# Fitting a Nanobody to the Surface of CyaY

How does a binder grip a surface where greasy side chains, polar side chains and bare backbone lie side by side? Covering hydrocarbon is usually favourable, but a polar group that gives up its water needs a new partner. That is the problem posed by this largely β-strand site on CyaY, an iron-sulfur cluster assembly protein from Gammaproteobacteria.

The target: MNNAEYIEIAEALYEVIEDTLDNWSEPNGVALDYENASGVLTIDCEDTNTQVIISRQQATHQIWVAAKSGGFHLVHDDKVWRCTKTDETLGELLSRTCTEQSSADVSFHHVDNVMDD

Our starting nanobody, of 121 residues: QVQLVESGGGLVQAGGSLRLSCAASGFTFRVIMMHWYRQAPGKEREWVAAIEWDDDSTHYADSVKGRFTISRDNAKNTVYLQMNSLKPEDTAVYYCNVIARTGDGNVRAYWGQGTQVTVSA

Folding the sequences together gives this model.
């Protein structure tokens, strides 16, 4: 994968993550808010006043996730982003970390379905 | 809260060198990762370099690889960017981004105010 391909894939991923977060938001009960600052995507877990942070690791063509439980590197395996240490997909990892840091179950499994578009 | 102070910017001739610093201060925190970003006039902010605190892994954008070196001083919670063989296209405001674990066990992202680097032809 070259840098141009990585950027396209990572931008498409960020759009799906943000769309997932937008679709999760209720008008009066938003549990997760987010801000994207130059590829540093901060998810605010408002119920616990904690964050999950996603950033691009452009030099290694990876995605990095920082959460209360630790830091995780993910690589794209032609279908999904997969954690190098835990073997979780990005959808599974974000679901787990955001649920751990929220008062409700949170699902990001739609993130793993980018290829189905 | 964590505060970031960038310093070391200035005016330099092409082929010259500058060393940027980003010092993180505040109550009870551990740095996880530091990034340098830059924003040239009329352009979007772009990633330049990163250092991971756990294993000292360093990473560079292709445009700066071989010319820039990121390093750290754990005792001062400071990261440095040594910029050699500077080119006019390196002219930008350079921003520090820090991801840290705070005393309550949470992760937080912080941005500095930036330091101007100007490289004259």
């Amino acid at each position: 994968m070259n840098n141009a391909e990585y950027i396209e894939i990572a931008e498409a991923l960020y759009e799906v993550i943000e769309d997932t977060l937008d679709n999760w938001s209720e008008p009066n009960g938003v549990a997760l808010d987010y801000e994207n600052a130059s590829g540093v995507l901060t998810i605010d877990c408002e119920d616990t006043n904690t964050q999950v942070i996603i950033s691009r690791q452009q030099a290694t063509h990876q995605i990095w996730v920082a959460a209360k439980s630790g830091g995780f590197h993910l690589v794209h395996d032609d279908k999904v982003w997969r954690c190098t240490k835990t073997d979780e997909t990005l959808g599974e990892l974000l679901s787990r970390t955001c649920t751990e840091q929220s008062s409700a179950d949170v699902s990001f499994h739609h993130v793993d379905n980018v290829m189905d578009d | 809260q964590v505060q970031l102070v960038e310093s070391g910017g200035g005016l330099v001739q092409a082929g010259g060198s500058l060393r940027l610093s980003c010092a993180a201060s505040g109550f009870t925190f551990r740095v996880i990762m530091m990034h340098w970003y830059r924003q040239a006039p009329g352009k979007e902010r772009e990633w330049v370099a990163a250092i991971e605190w756990d294993d000292d892994s360093t990473h560079y954008a292709d445009s700066v690889k071989g010319r820039f070196t990121i390093s750290r001083d754990n005792a001062k919670n400071t990261v440095y960017l040594q910029m050699n063989s500077l080119k006019p296209e390196d002219t930008a405001v350079y921003y520090c981004n820090v991801i840290a674990r705070t005393g309550d066990g949470n992760v937080r992202a912080y941005w500095g105010q930036g330091t101007q680097v100007t490289v004259s032809a």

All structures and shifts in binding here come from computation, not from measurement. Numbering runs sequentially along each chain rather than by an antibody scheme, and CDR1 to CDR3 are the nanobody's variable loops. Each candidate changes the best binder so far, the current lead, and is compared with it.

## Arg101Tyr/Gly105Asn/Val107Phe

Q: Would you expect Arg101Tyr/Gly105Asn/Val107Phe, all in CDR3, to destabilise the complex?

A: Yes, it is predicted to be far less stable. Arg101 hydrogen-bonds to the backbone of target Ala67 and Lys68, whereas tyrosine keeps only the Lys68 bond. Phe107 gains neighbours but leaves target Ile53, and Asn105 merely grazes the surface. The binder shifts, perhaps to accommodate the rings.

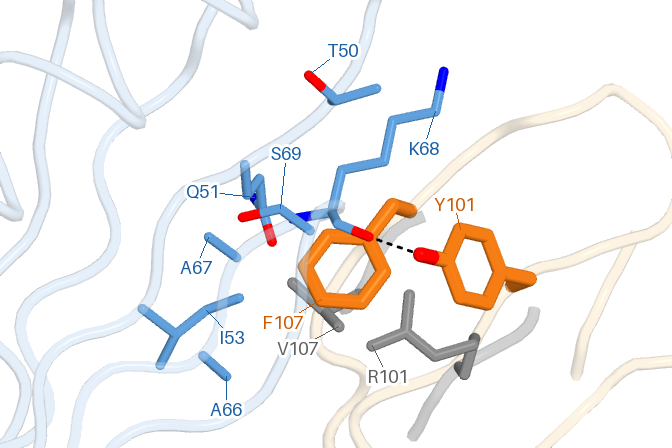
Val107Phe and Arg101Tyr, with old side chains gray, new ones orange, and target residues including Ile53, Ala67 and Lys68 blue. Each close-up shows one of several predicted models, with close polar atoms joined by dashes; a bond that most other predictions lack is treated as absent in the text.

## Thr28Asn/Met34Val/Gly103Ala

Q: Does Thr28Asn/Met34Val/Gly103Ala make the association less stable?

A: No, the modelled association becomes more stable, and this becomes the current lead. None of these positions, two in CDR1 and one in CDR3, steadily touches CyaY before or after. Elsewhere, binder Asn106 gains a hydrogen bond to target Gln51's backbone, while binder Met33 leaves target Gln57. The benefit seems indirect.

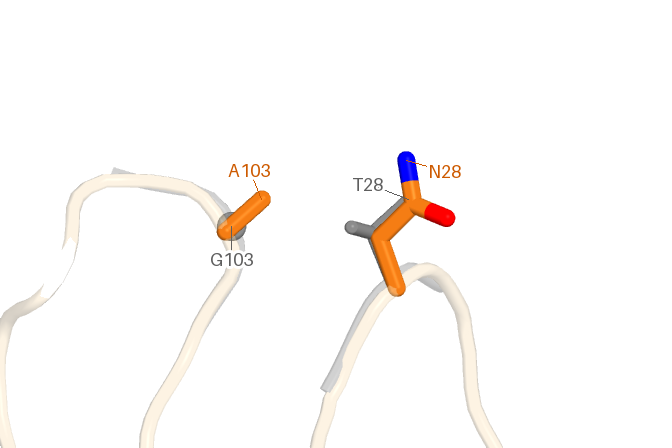
Thr28Asn and Gly103Ala, with no target residue near enough to draw.

## Met33Leu/His35Leu/Glu52Thr

Q: Met33Leu/His35Leu/Glu52Thr: good idea or bad idea for binding?

A: Bad idea; predicted binding drops sharply. In CDR1, Leu33 still rests on target Trp64, and position 35 remains marginal. In CDR2, Glu52's hydrogen bond to target His73 disappears, plausibly because threonine is too short, though the leucines may share the blame.

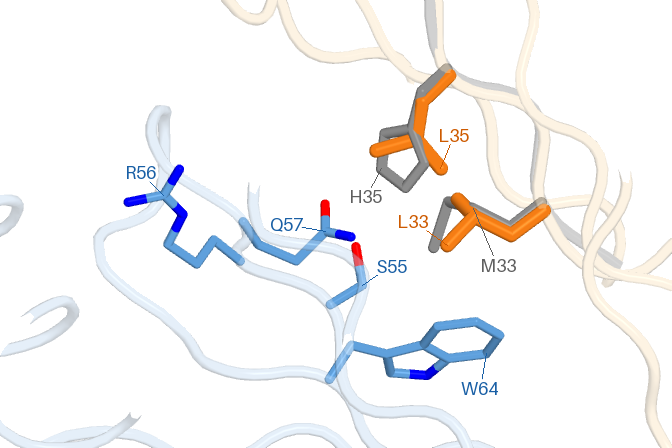
Met33Leu and His35Leu beside target Ser55, Arg56, Gln57 and Trp64.

## His59Phe/Gly105Tyr/Arg108Leu

Q: Does His59Phe/Gly105Tyr/Arg108Leu bind more tightly or more loosely than the current lead?

A: More loosely, by prediction. Phe59 in CDR2 keeps target Ala59 and adds Thr60, while Tyr105, like glycine, only brushes target Lys68. Leu108 lies against target Gln51 but forfeits arginine's hydrogen bond to target Asn49's backbone. The extra packing may not repay that loss.

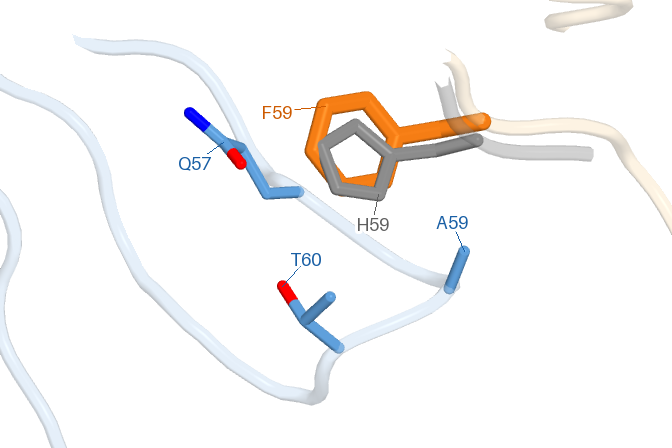
His59Phe beside target Gln57, Ala59 and Thr60.

## Asn106Arg

Q: Is Asn106Arg, in CDR3, a gain or a loss for binding?

A: A large predicted loss. Both side chains sit against target Thr50, but arginine bonds to the target backbone at Asn49 instead of Gln51, and binder Val107 loses touch with target Ala67. The longer side chain may unseat this stretch of loop.

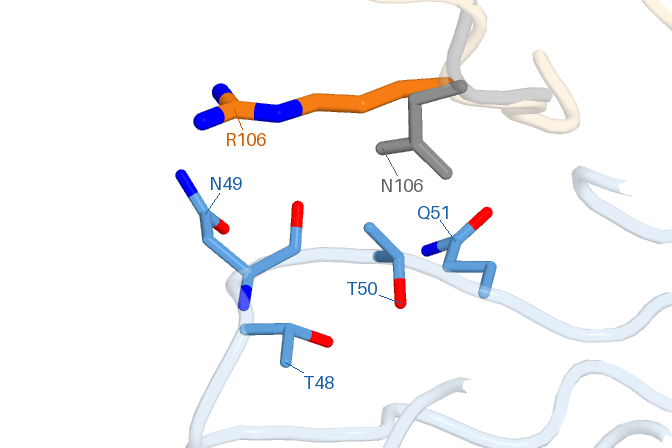
Asn106Arg with target Thr48, Asn49, Thr50 and Gln51.

## Asp104Gly/Val107Ile/Ala109Ile

Q: Would you expect Asp104Gly/Val107Ile/Ala109Ile to destabilise the complex?

A: Yes, severely, in the calculation. Beforehand, Val107 nestles against target Ile53, Ala66 and Ala67, while the other two CDR3 residues skim the surface. The isoleucines might crowd this region, but no reliable bound arrangement emerges to confirm it.

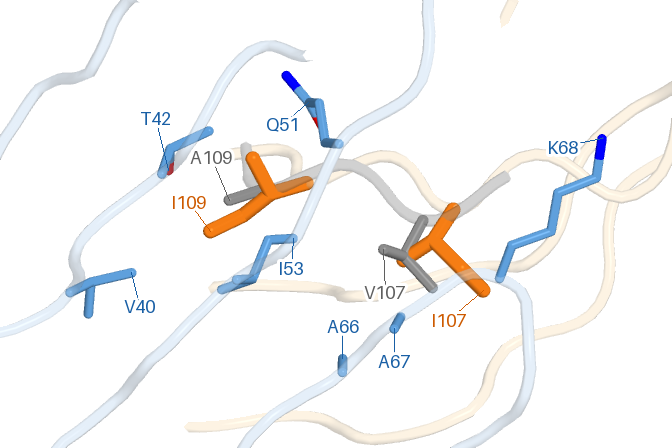
Val107Ile and Ala109Ile with target residues including Val40, Ile53 and Ala66.

## Asp55Ser

Q: Does Asp55Ser make the association less stable?

A: No, it is computed to be more stable, and we carry Ser55 forward. Neither residue at this CDR2 position makes lasting contact with CyaY, so contacts do not explain the gain. Removing a negative charge may ease repulsion from an acidic target.

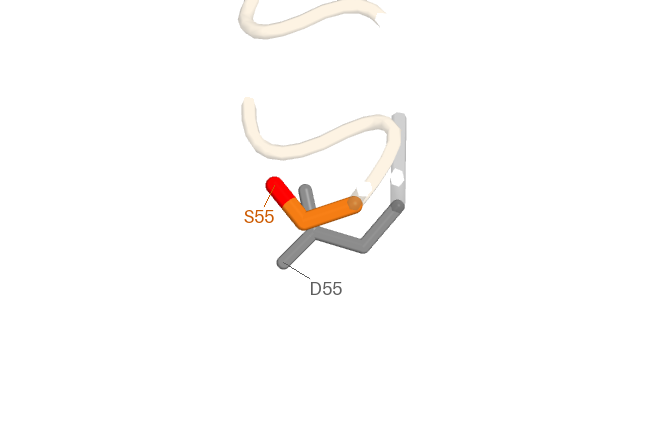
Asp55Ser, with no target residue within drawing range.

## Ile32Val/Arg101Asn/Asp104Arg

Q: Ile32Val/Arg101Asn/Asp104Arg: good idea or bad?

A: Bad idea; expected affinity falls steeply. Val32 in CDR1 preserves the contact with target Trp64, and position 104 still hardly reaches target Lys68. Asn101, however, loses arginine's bonds to the backbone of target Ala67 and Lys68, suggesting that polarity without reach is insufficient.

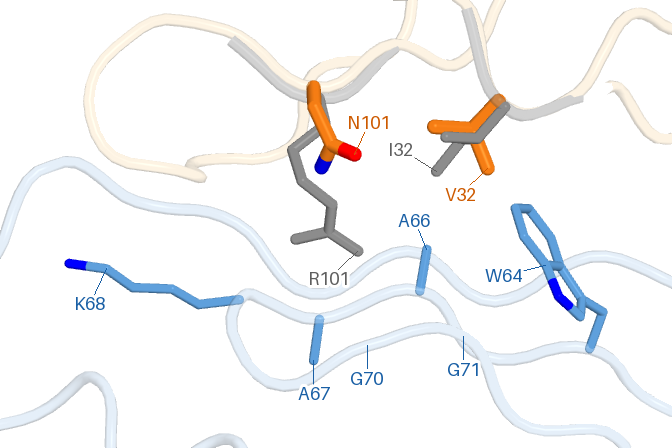
Arg101Asn and Ile32Val near target Trp64, Ala67 and Lys68.

## Ala103Gly

Q: Can you tell me whether Ala103Gly binds more tightly or more loosely?

A: Neither; it is predicted to bind about as well, so Ala103 stays. Neither residue holds on to the target. Since this reverses one of three earlier changes, their shared gain probably owes more to Thr28Asn, Met34Val or both.

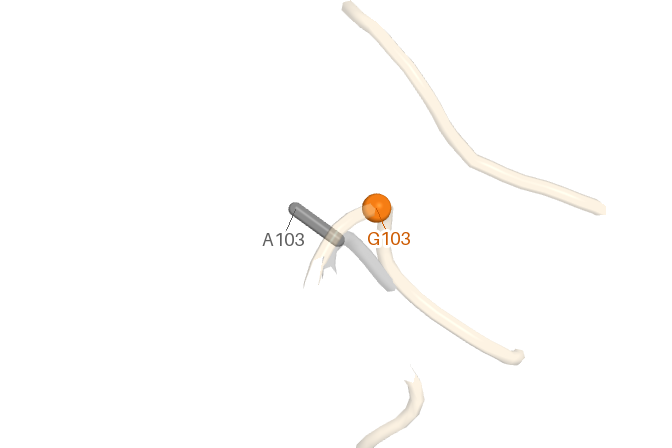
Ala103Gly, with no target residue close enough to show.

## Glu52Thr/His59Asn/Arg101Ile

Q: In your view, is Glu52Thr/His59Asn/Arg101Ile a gain or a loss?

A: A heavy loss in modelled binding. Asn59 still meets target Ala59, but Thr52 drops the bond to target His73, and Ile101 drops those to the target backbone. Two long, charged side chains give way to shorter ones that engage nothing, which probably explains the result.

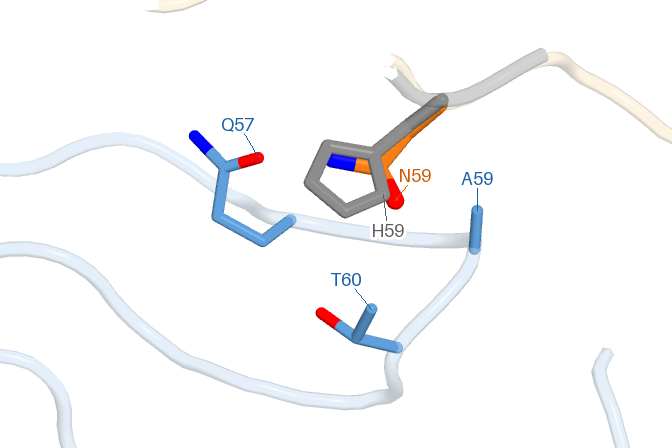
His59Asn next to target Gln57, Ala59 and Thr60.

## Val107Thr

Q: Would you expect Val107Thr to destabilise the complex?

A: Yes, the predicted destabilisation is large. Threonine has nearly valine's shape, with a hydroxyl replacing a methyl. It keeps target Ala66 and hydrogen-bonds to target Ala67's backbone, but loses target Ile53. New hydrogen bonds also appear nearby, so hydrophobic fit seems to matter more here than added polar contacts.

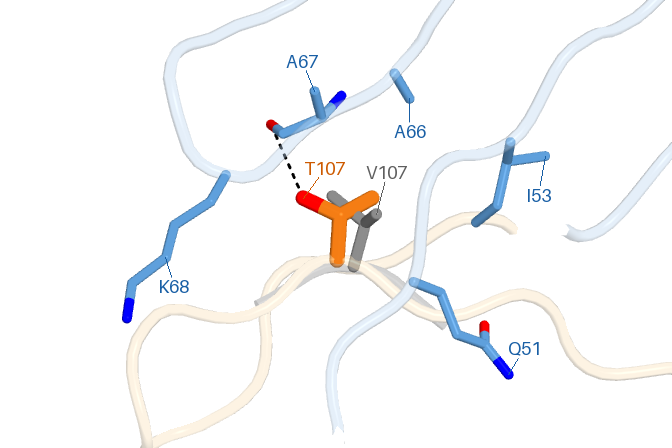
Val107Thr among target Gln51, Ile53, Ala66, Ala67 and Lys68.

## Ile99Met

Q: Does Ile99Met make the association less stable?

A: Yes, computed stability declines. This CDR3 residue still lies on target Ile53 and Trp64, and methionine also reaches target Val40, but binder Tyr37 loses its own contact there. The binder may simply trade contacts while paying to immobilise a more flexible side chain.

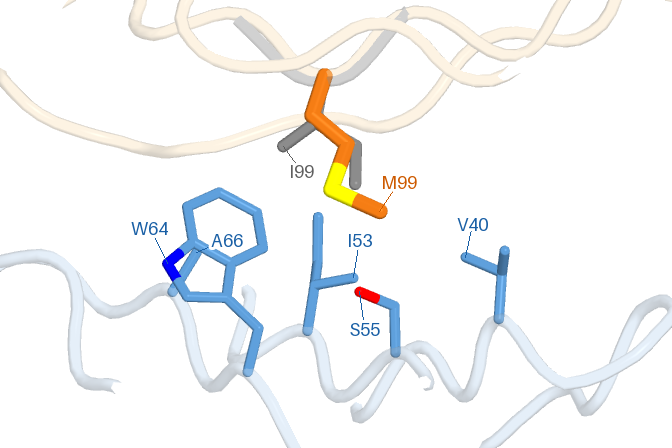
Ile99Met with target residues including Val40, Ile53 and Trp64.

## Asn97Phe/Ile99Phe/Arg101Tyr

Q: Three aromatics in CDR3, Asn97Phe/Ile99Phe/Arg101Tyr: good idea or bad?

A: Bad idea; predicted binding plunges. In the current lead, Asn97 grazes target Val40, Ile99 covers target Ile53 and Trp64, and Arg101 holds the target backbone. The rings may be too bulky, but this candidate cannot be placed reliably, so its contacts are unknown.

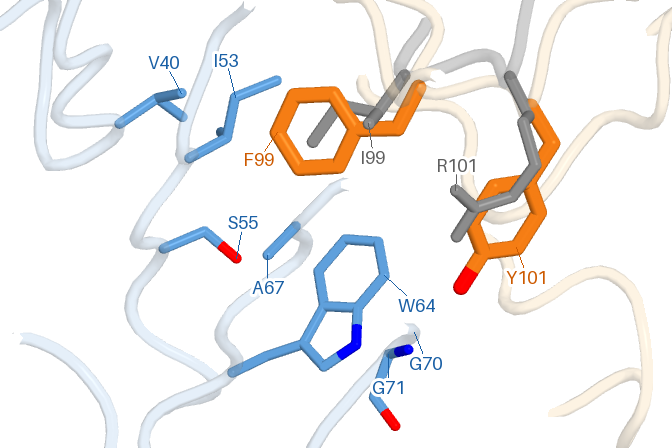
Ile99Phe and Arg101Tyr with target residues including Ile53, Trp64 and Ala67.

## Ile99Arg/Arg101Val/Asp104Ser

Q: Does Ile99Arg/Arg101Val/Asp104Ser hold CyaY more tightly or more loosely?

A: Far more loosely, as modelled. Arg99 keeps target Ile53 and bonds to target Ser55, but abandons target Trp64. Val101 loses the backbone bonds, Ser104 makes no lasting contact, and the binder shifts. An arginine at 99 apparently cannot stand in for one at 101, and it brings charge onto a greasy patch.

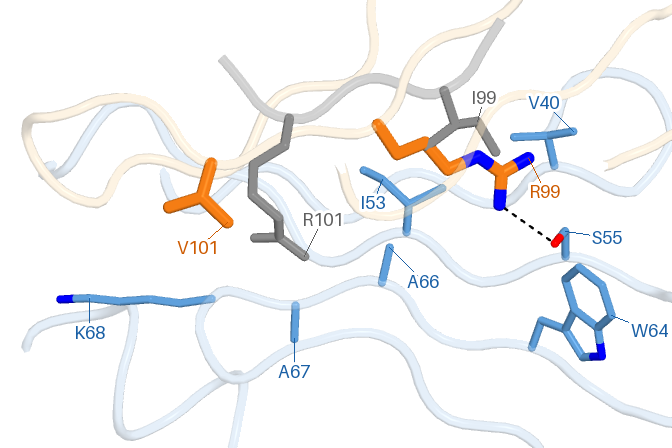
Ile99Arg and Arg101Val near target Ile53, Ser55, Trp64 and Lys68.

## Ala100Val/Thr102Phe/Gly105Asp

Q: Would you call Ala100Val/Thr102Phe/Gly105Asp a gain or a loss?

A: A predicted gain, and all three CDR3 changes enter the current lead. Asp105 settles against target Lys68, which glycine only brushes, and their opposite charges may help. Binder Asn106 adds a bond to target Asn49's backbone. Positions 100 and 102 stay off the target but could shape the loop, so no single change earns the credit.

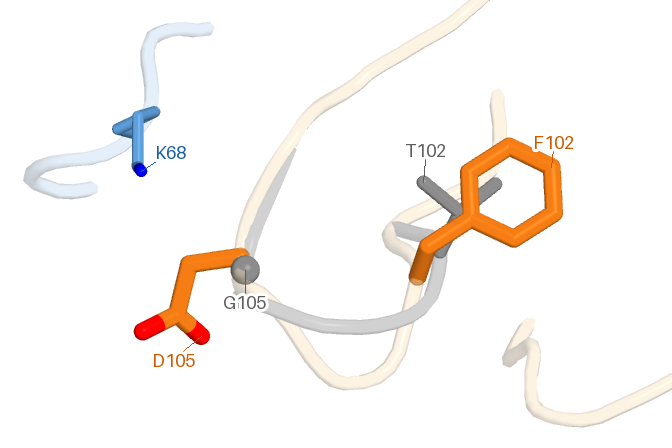
Gly105Asp and Thr102Phe with target Lys68.

## Asn97Ile

Q: Would you expect Asn97Ile to destabilise the complex?

A: No, predicted stability stays about the same, and we keep Asn97. Its faint contact with target Val40 vanishes. Binder His35 and Tyr37 gain hydrogen bonds to target Ser55 and Ser38 respectively, while binder Val107 loses target Ala67. These effects may cancel.

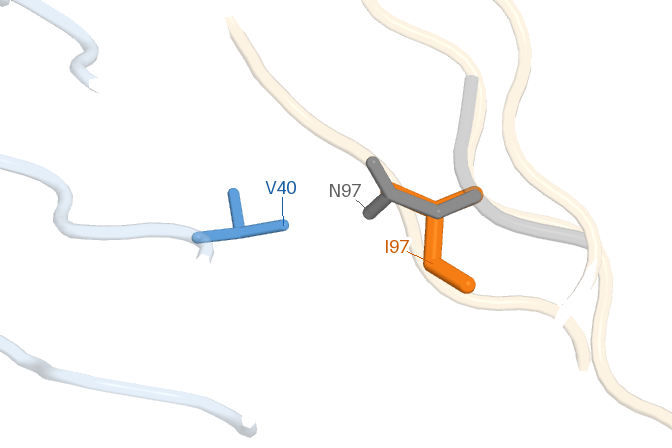
Asn97Ile with target Val40.

## Arg101Met/Val107Leu/Arg108Glu

Q: Does Arg101Met/Val107Leu/Arg108Glu make the association less stable?

A: Yes, much less stable, by computation. It removes two arginines that bond to the target backbone and enlarges the valine lying on target Ile53. Neither the methionine nor the glutamate side chain can donate those bonds, a plausible cause, although there is no dependable structure to inspect.

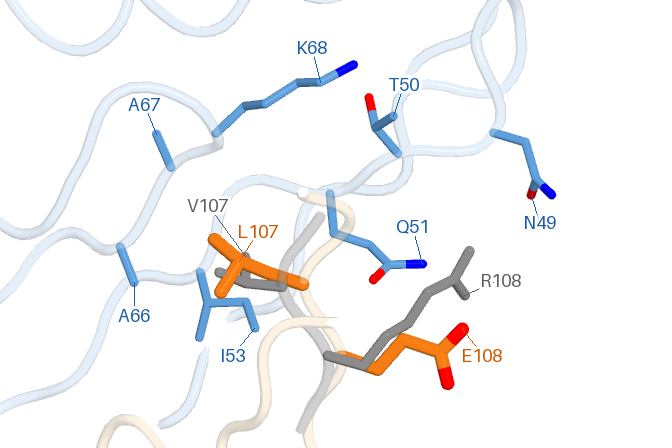
Val107Leu and Arg108Glu with target residues including Asn49, Gln51 and Ile53.

## His35Tyr/Ile99Met/Arg108Val

Q: His35Tyr/Ile99Met/Arg108Val: good idea or bad for binding?

A: Bad idea; expected binding weakens greatly, and the binder's placement is uncertain. Ile99Met is already unfavourable alone. Valine cannot reproduce Arg108's hydrogen bonds to target Asn49, and tyrosine may crowd target Ser55 to Gln57, which His35 only skims.

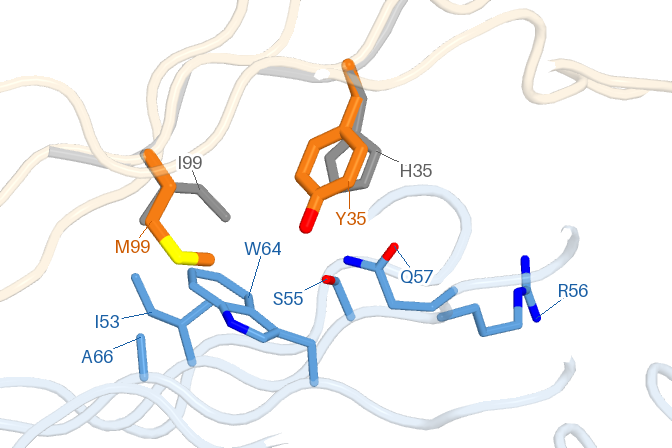
His35Tyr and Ile99Met, laid onto the earlier design's pose, near target Ile53, Ser55, Gln57 and Trp64.

## What CyaY wants from a binder

The best design carries Thr28Asn/Met34Val/Asp55Ser/Ala100Val/Thr102Phe/Gly103Ala/Gly105Asp. It is predicted to bind far better than the start, with a confidently modelled interface.

Its sequence: QVQLVESGGGLVQAGGSLRLSCAASGFNFRVIMVHWYRQAPGKEREWVAAIEWDSDSTHYADSVKGRFTISRDNAKNTVYLQMNSLKPEDTAVYYCNVIVRFADDNVRAYWGQGTQVTVSA

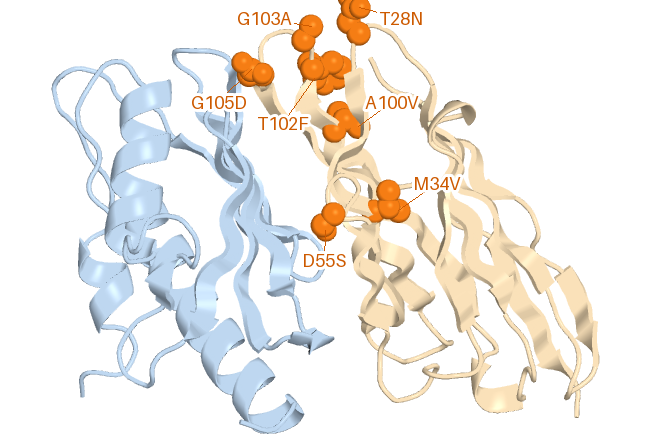
The whole final complex, with the target pale blue, the binder pale orange and side chains that differ from the start as orange spheres.

The predictions favour compact, branched hydrocarbon at the centre: binder Ile99 on target Ile53 and Trp64, and binder Val107 on target Ile53, Ala66 and Ala67. Around it, they favour hydrogen-bond donors of suitable length for the target backbone: Arg101 for target Ala67 and Lys68, Asn106 for target Asn49 and Gln51, and Arg108 for target Asn49. Single changes support the choices at 99, 106 and 107, whereas the evidence for the arginines comes from combinations, as it does for Glu52 opposite target His73 and Asp105 opposite target Lys68.

Binder Ile32 and Met33 also cover target Trp64. The framework contributes too, though it is never varied, notably with Tyr37 and Trp111 on target Val40, and Trp47 on target Gln58 and Ala59.

The predictions discourage a hydroxyl at 107, longer side chains at 99 or 106, and probably extra bulk at 107 or loss of either arginine. They favour keeping that core intact and adjusting positions at its rim or beyond, where every improvement here arises.